Substitutions in a minibinder against a PadR family regulator

A tyrosine stands out from one helix of the target, a PadR family transcriptional regulator from Actinomycetota, and in the starting complex several residues of a 94-residue helical minibinder gather around it. The site also includes a pair of helical glycines, a proline-containing loop, and strands bearing a tryptophan, an arginine and a lysine.

Target sequence: MSSESWPTEWLKGILPLCVLSIVVEGETHGYAIAQALEKYGIPNVKGGTLYPLLNRLEQEGLVETRWAKGPSGPGRKLYMPTKRGRAWFEENTSRWREFAFTTNALLRRNTKGNNK

Starting binder: DEEVLEEAKRLLAEKRSELFEYVESSEGEKLRSLVEEGLRAAESARSAREFARALRELESSLSEMGGENKEEAWDLGSFLYDPFGDMIRRYEEQ

In silico complex, binder last:
Amino acid sequence: MSSESWPTEWLKGILPLCVLSIVVEGETHGYAIAQALEKYGIPNVKGGTLYPLLNRLEQEGLVETRWAKGPSGPGRKLYMPTKRGRAWFEENTSRWREFAFTTNALLRRNTKGNNK
Amino acid sequence: DEEVLEEAKRLLAEKRSELFEYVESSEGEKLRSLVEEGLRAAESARSAREFARALRELESSLSEMGGENKEEAWDLGSFLYDPFGDMIRRYEEQ
């Protein structure tokens, strides 16, 4: 039950904010981001989804990157928040809380035959 | 489209050359087999969409590698997919 992924349509809109929430905590990399998402109930986010998203965040100036030595292999891409990224994160988290409050209120009206 | 595919294949050939020493590591035969199969599929693609699909399927196989190799597979995926991120997203649907 809790291991099943959320609808794709829901994730498309919110995943950038979720990923940025992890990056703003400090320097990180793809595997660690995927583990954090799973820990917080968003499982099975794959590299084919995550890497293009992270690339877009970089292109938009919300994160910056560098290559470093990984534990093995050709290297590890590291992601760090920018000042603009922290500001975007704070603003959009506030906007999301408002959106969730509004939509939850609307949904409650219809879940059990007009619950007020 | 055809020019995008040609550029993608050229970049892939560069990445393939750089991956050789990495996939010889402790899990080399398994990782090497997955990577070579995925690269072969991408190299034989006839459209940018098919190329992107081949890379997504390779990533899926790497993401499903078990246990202690997950972190290695992610680093490999990051290395392979970095120059193709926009292309993969562009052709994600179909």
């Amino acid at each position: 039950m809790s291991s099943e992924s959320w609808p794709t349509e829901w994730l498309k809109g919110i995943l950038p904010l979720c990923v940025l929430s992890i990056v703003v905590e400090g320097e990180t990399h793809g595997y660690a981001i995927a583990q954090a998402l799973e820990k917080y109930g968003i499982p099975n986010v794959k590299g084919g989804t995550l890497y293009p998203l992270l690339n877009r965040l970089e292109q938009e100036g919300l994160v910056e990157t560098r290559w470093a030595k990984g534990p093995s292999g050709p290297g590890r891409k590291l992601y760090m928040p920018t000042k603009r990224g922290r500001a975007w994160f704070e603003e959009n988290t506030s906007r999301w809380r408002e959106f969730a409050f509004t939509t939850n209120a609307l949904l409650r009206r219809n879940t059990k035959g007009n619950n007020k | 489209d055809e020019e995008v595919l040609e550029e993608a294949k050229r970049l892939l050939a560069e990445k393939r050359s750089e991956l050789f020493e990495y996939v010889e590591s402790s899990e080399g035969e398994k990782l090497r087999s997955l990577v070579e199969e995925g690269l072969r599929a991408a190299e034989s693609a006839r459209s940018a969409r098919e190329f992107a699909r081949a890379l997504r399927e390779l990533e899926s196989s790497l993401s499903e590698m078990g246990g202690e190799n997950k972190e290695e597979a992610w680093d490999l995926g990051s290395f392979l997919y970095d120059p193709f991120g926009d292309m993969i997203r562009r052709y994600e649907e179909q």

All structures and binding changes here are computed, not measured. Each variant is built on, and compared with, the best design so far, called the baseline.

Variant 1. Y22M replaces a tyrosine on binder helix 1 that rests against target G73 and P74. With this substitution, predicted affinity holds steady. Methionine reaches the same two loop residues, which suggests that the contact does not require an aromatic ring. The baseline keeps Y22.

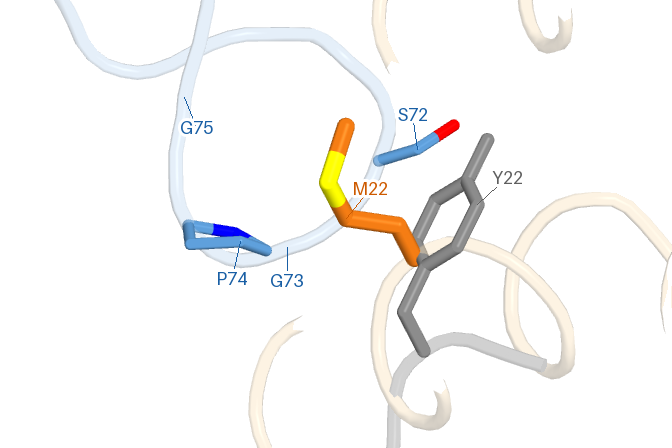
Y22M beside target S72, G73, P74 and G75, with the old side chain in gray, the new one in orange and target residues in blue. Each close-up shows one of several predicted models, with close polar atoms joined by dashes; a bond that most other predictions lack is treated as absent in the text.

Variant 2. E72D shortens a helix 4 glutamate that hydrogen-bonds to target S72. The variant's modelled grip is no tighter or looser than before. Aspartate makes no lasting contact with the target, so that hydrogen bond probably contributes little. The baseline keeps E72.

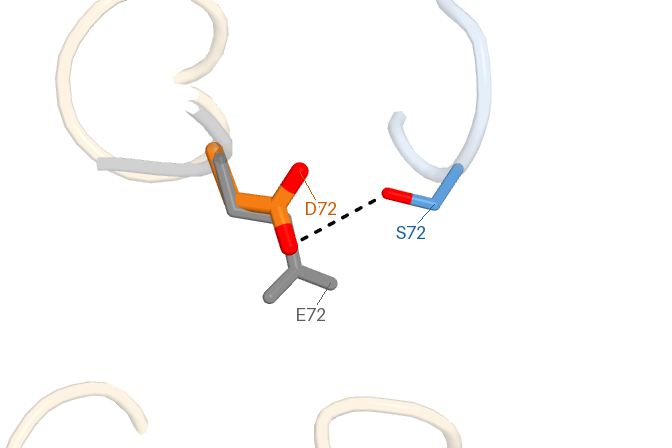
E72D shown with target S72.

Variant 3. Here D75A and D82L are examined together. On binder helix 4, D75 forms a salt bridge with target R76, while D82 pairs with target K77 and lies against W67. Predicted binding is greatly diminished. The variant cannot be placed reliably on the target. Removing two charge pairs is a plausible cause, but their shares cannot be separated, and both aspartates stay.

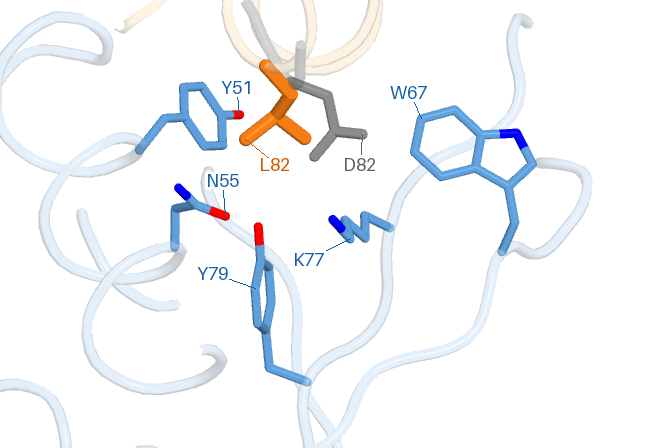
D82L among target Y51, N55, W67, K77 and Y79.

Variant 4. D75Y puts an aromatic ring in place of the aspartate paired with target R76. If it goes ahead, the baseline is expected to remain the better binder. No dependable arrangement of the complex emerges, so the new contacts are unknown. Tyrosine's bulk presumably cannot make up for the missing negative charge.

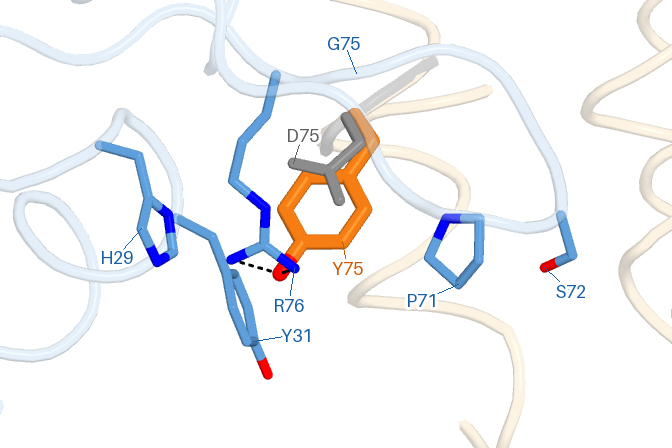
D75Y near target H29, Y31 and R76.

Variant 5. E71K reverses the charge of a helix 4 residue that touches target Y31 and forms a second salt bridge with target R76. The predicted change in binding is a decrease. Lysine still lies along Y31 but cannot pair with arginine, which points to the charge as the useful feature. E71 stays.

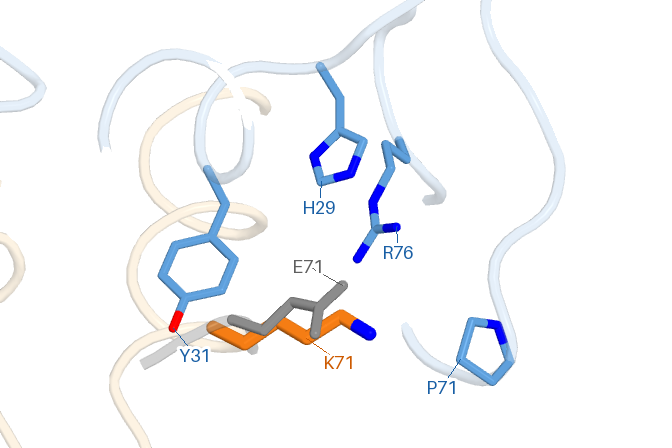
E71K with target H29, Y31, P71 and R76.

Variant 6. D75Q exchanges the aspartate facing target R76 for a longer, neutral amide. In the model, the change seems to hurt. Glutamine only grazes target G75 and R76, and the salt bridge is gone. Together with the alanine and tyrosine variants, this suggests that the position needs an acid and that polarity alone is insufficient. D75 stays.

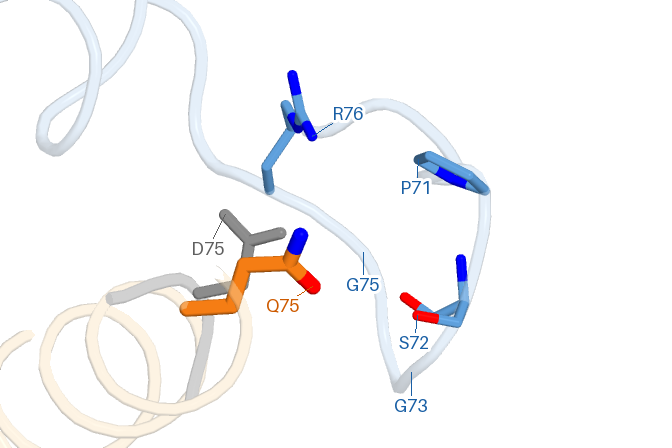
D75Q beside target S72, G75 and R76.

Variant 7. G85R adds a long side chain to helix 5, where glycine scarcely reaches target P52 and N55. Through this substitution, predicted affinity rises. Arginine lies against target N55 and hydrogen-bonds to it, apparently outweighing the nearby positive charge of target K77. Elsewhere, binder E64 meets target K46 and binder R89 hydrogen-bonds to target Q59. Replacing glycine may also steady the helix. G85R enters the baseline.

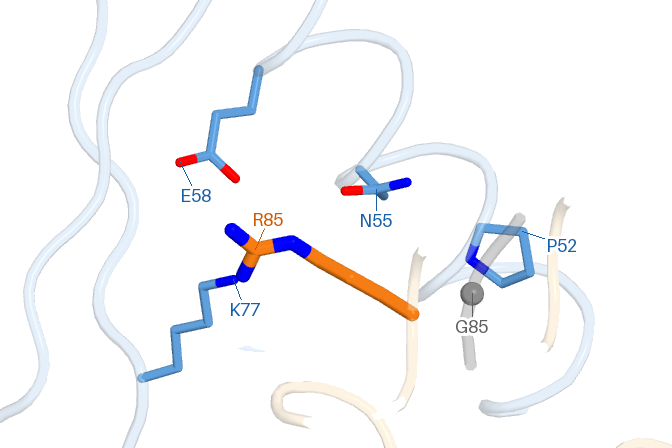
G85R with target P52, N55, E58 and K77.

Variant 8. E71P places proline where the binder's glutamate contacts target Y31 and pairs with R76. The variant's computed grip is far looser than before, and its position on the target is uncertain. Proline removes the charge and lacks a backbone amide hydrogen, so it may distort helix 4 as well. The baseline is unchanged.

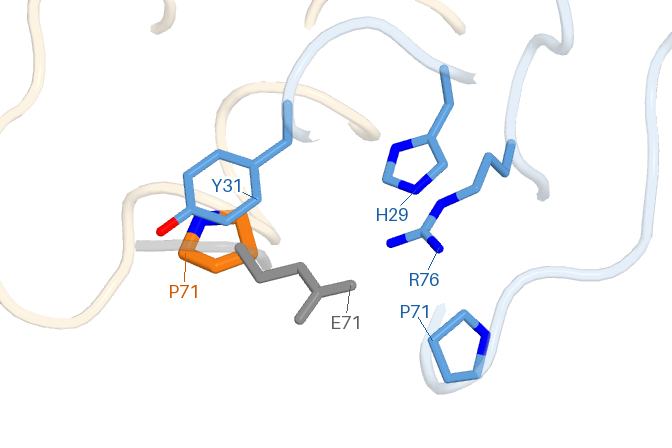
E71P near target H29, Y31, P71 and R76.

Variant 9. Here S63L is examined, enlarging a helix 3 serine that sits against target K46. Modelled binding is diminished by it. Leucine touches target G47 and Y51 instead, while binder E59 loses its packing against those same residues. The larger side chain seems to displace its neighbour, and S63 is retained.

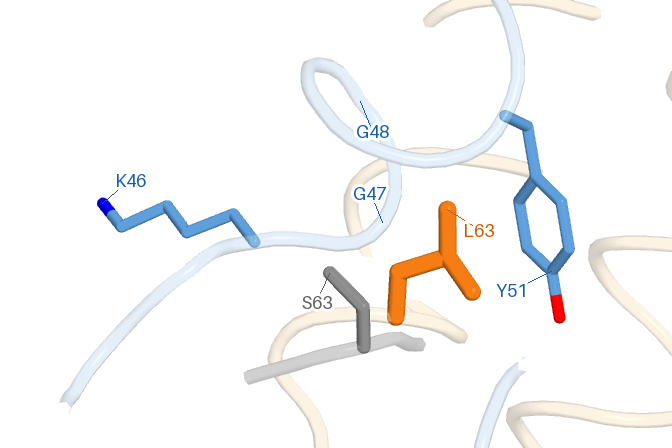
S63L beside target K46, G47, G48 and Y51.

Variant 10. S78K puts a long, positive side chain in place of the helix 4 serine resting on target Y51. If it is made, the baseline is predicted to be much the better binder. The model finds no convincing placement for the variant. Lysine may be too large for this spot, and target K77 could repel it. The substitution is dropped.

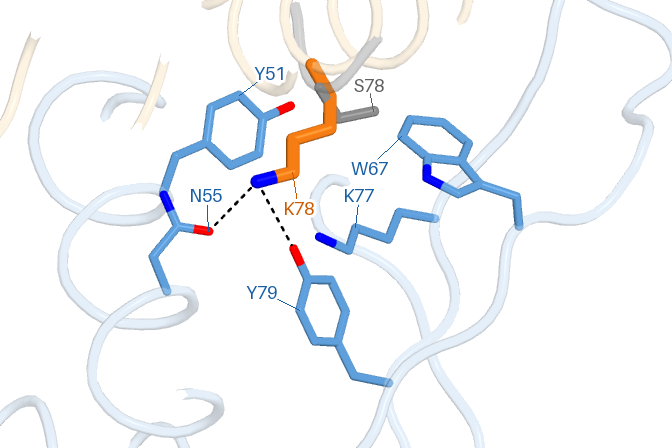
S78K among target Y51, N55, W67, K77 and Y79.

Variant 11. E71K returns, now on the baseline carrying R85, again replacing the glutamate that meets target Y31 and R76. The computed change in binding is a large decrease. Lysine keeps the Y31 contact but brings its positive charge close to R76, and binder D75 no longer packs against that arginine. Repulsion in place of attraction is the likely cause. E71 stays.

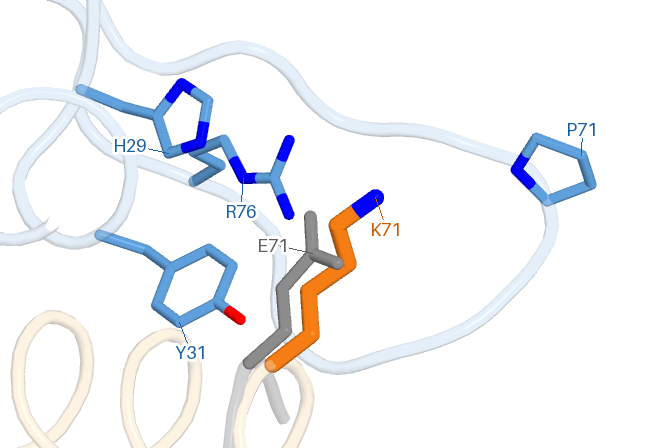
E71K shown against target H29, Y31, P71 and R76.

Variant 12. E18D shortens a helix 1 glutamate that has no persistent contact with the target. The change seems to help predicted binding. Aspartate now rests against target P74, perhaps letting helix 1 fit the loop more closely, although one small contact is a thin explanation. E18D joins G85R in the baseline.

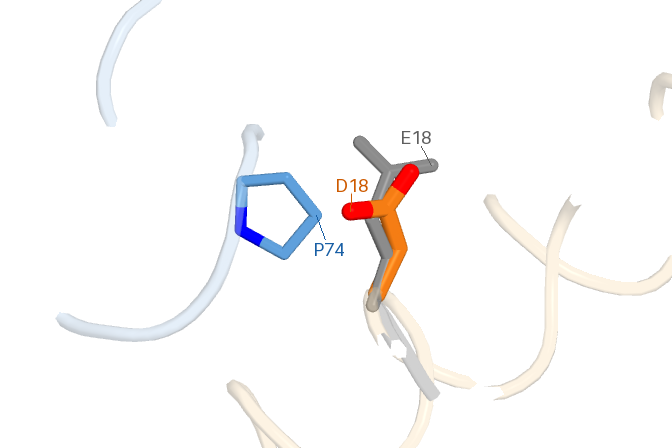
E18D next to target P74.

Variant 13. E21L makes a helix 1 residue hydrophobic where glutamate touches target G73. With the binder modified this way, predicted affinity falls sharply. Leucine finds no stable partner. Binder L76 gains contact with target P74, but binder D18 loses it. Also gone are binder Y22's hydrogen bond to the target G75 backbone and binder E64's salt bridge with target K46. Such scattered changes suggest that the binder sits differently. E21 stays.

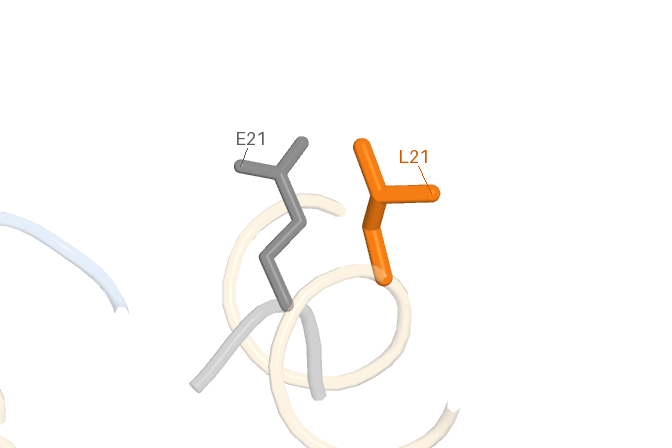
E21L with the old binder laid onto the new pose, and no target residue close enough to be drawn.

Variant 14. F79H alters a helix 4 phenylalanine that contacts both W67 and P74 of the target. The variant's predicted grip is looser than before. Histidine keeps P74 but loses W67, and several contacts elsewhere rearrange. The smaller, more polar ring probably spans these two nonpolar surfaces less well. F79 stays.

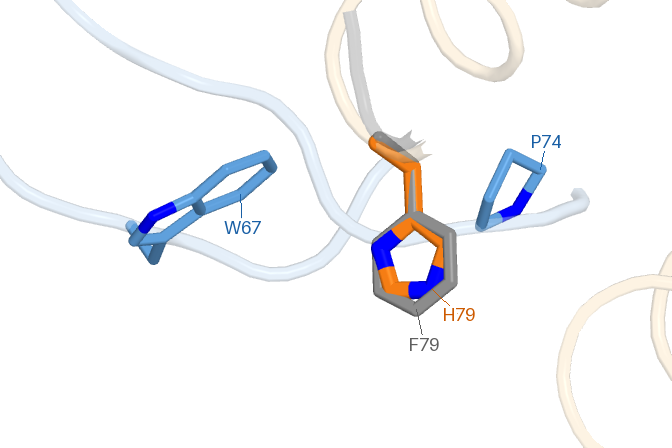
F79H with target W67 and P74.

Variant 15. Here E59V is examined. This helix 3 glutamate hydrogen-bonds to the backbone of target G47 and G48 and lies against G47 and Y51. Predicted binding is enhanced by the substitution. Valine preserves the packing, binder S60 takes up a hydrogen bond to the G48 backbone, and binder Y81 reaches target N55. A compact nonpolar group may cost less to bury here than a carboxylate. The gain comes even though binder D18 leaves target P74 and binder Y22 and R85 lose hydrogen bonds. E59V is carried forward.

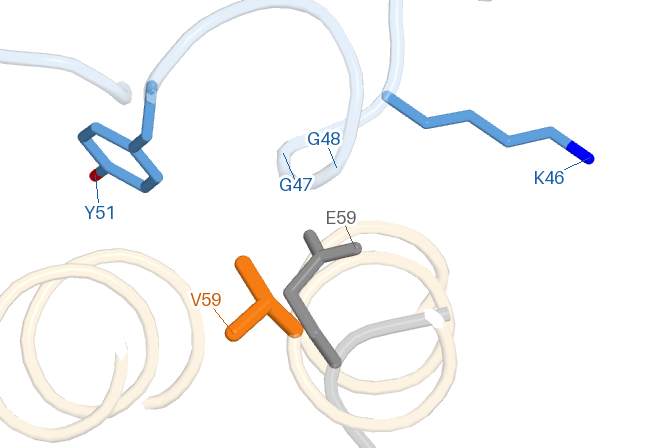
E59V beside target K46, G47, G48 and Y51.

Variant 16. S63D and E71P are combined. Binder S63 touches target K46 and hydrogen-bonds to the G47 backbone, while binder E71 engages target Y31 and R76. If both go ahead, the baseline is expected to bind far better than the variant. The modelled complex is too uncertain to show new contacts. E71P alone carries a large predicted penalty in variant 8, so little can be inferred about S63D. Neither is kept.

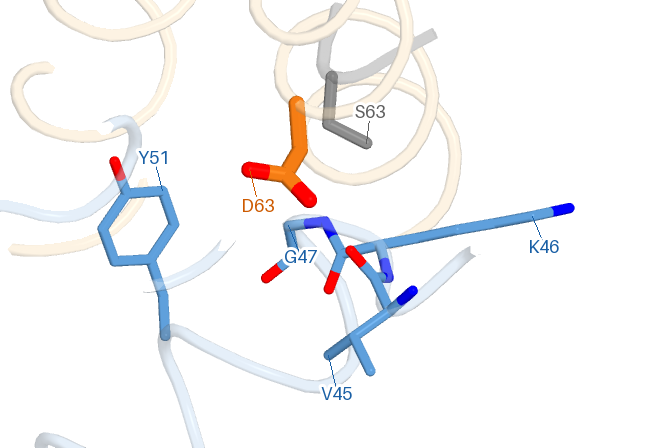
S63D near target V45, K46, G47 and Y51, with the variant laid onto the earlier design's pose.

Variant 17. S78A and E92A introduce two alanines. Binder S78 rests on target Y51, and binder E92, on helix 5, only brushes target P52 and R56. The predicted change in binding is an increase. A78 keeps the Y51 contact, A92 has no regular partner, and binder E71 now packs against target R76. Alanine favors helices and may suit the tyrosine ring better than serine does, but neither substitution is tested alone. Both enter the baseline.

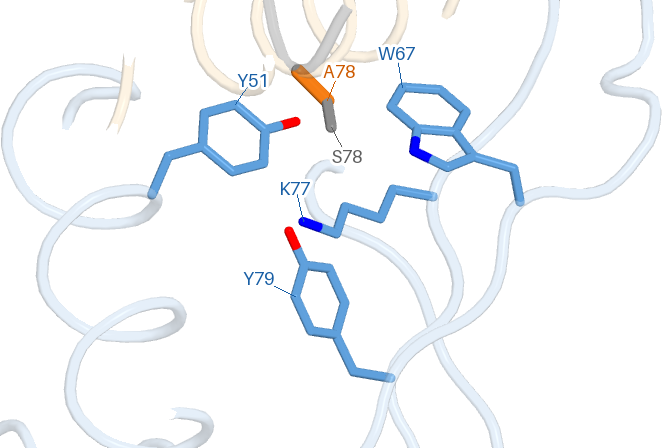
S78A among target Y51, W67, K77 and Y79.

Variant 18. K70I and R85L replace two positive binder residues with hydrophobic ones. K70, on helix 4, lies against target Y31, and R85 contacts target N55 close to K77. The pair seems to hurt modelled binding. Isoleucine retains Y31 and leucine touches target Y51, P52 and N55, while binder Y81 loses N55. These contacts do not clearly explain the decline, which cannot be assigned to either substitution. Both are dropped.

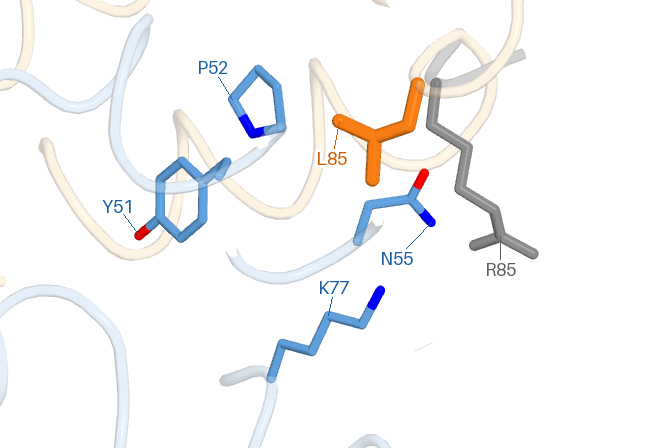
R85L with target Y51, P52, N55 and K77.

The best design overall is variant 17, which carries E18D, E59V, S78A, G85R and E92A. It is predicted to bind far better than the starting design, and its interface is modelled with confidence.

Final binder: DEEVLEEAKRLLAEKRSDLFEYVESSEGEKLRSLVEEGLRAAESARSAREFARALRELVSSLSEMGGENKEEAWDLGAFLYDPFRDMIRRYAEQ

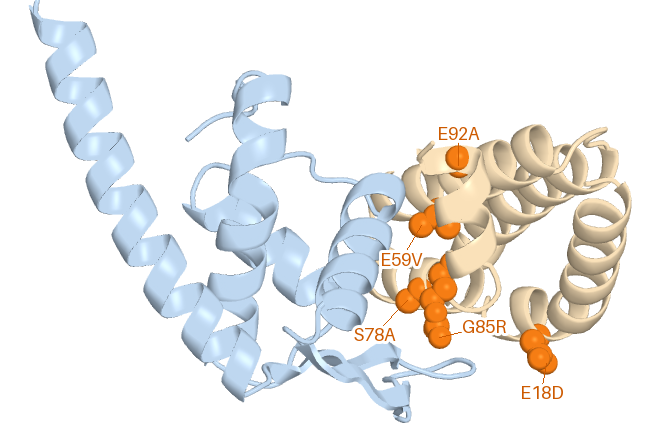
The whole final complex, with the target in pale blue, the binder in pale orange and side chains that differ from the start as orange spheres.

The predictions favor a binder whose helix 4 carries the interface with acids and aromatic rings. Binder E71 and D75 pair with target R76, and binder D82, changed only alongside D75, pairs with target K77. Binder F79 spans target W67 and P74. Binder W74, never varied, nestles among target Y31, A34, L50 and Y51.

Around target Y51 and the neighbouring glycines, the predictions favor compact binder side chains: valine at 59, serine at 63, and alanine or serine at 78. Toward the edges, they prefer arginine to glycine at binder position 85 and aspartate to glutamate at 18, while tolerating methionine at 22 and aspartate at 72. They argue against neutralizing or reversing the acids facing target R76, and against proline at binder position 71, bulk at 63 or 78, histidine at 79 and leucine at 21.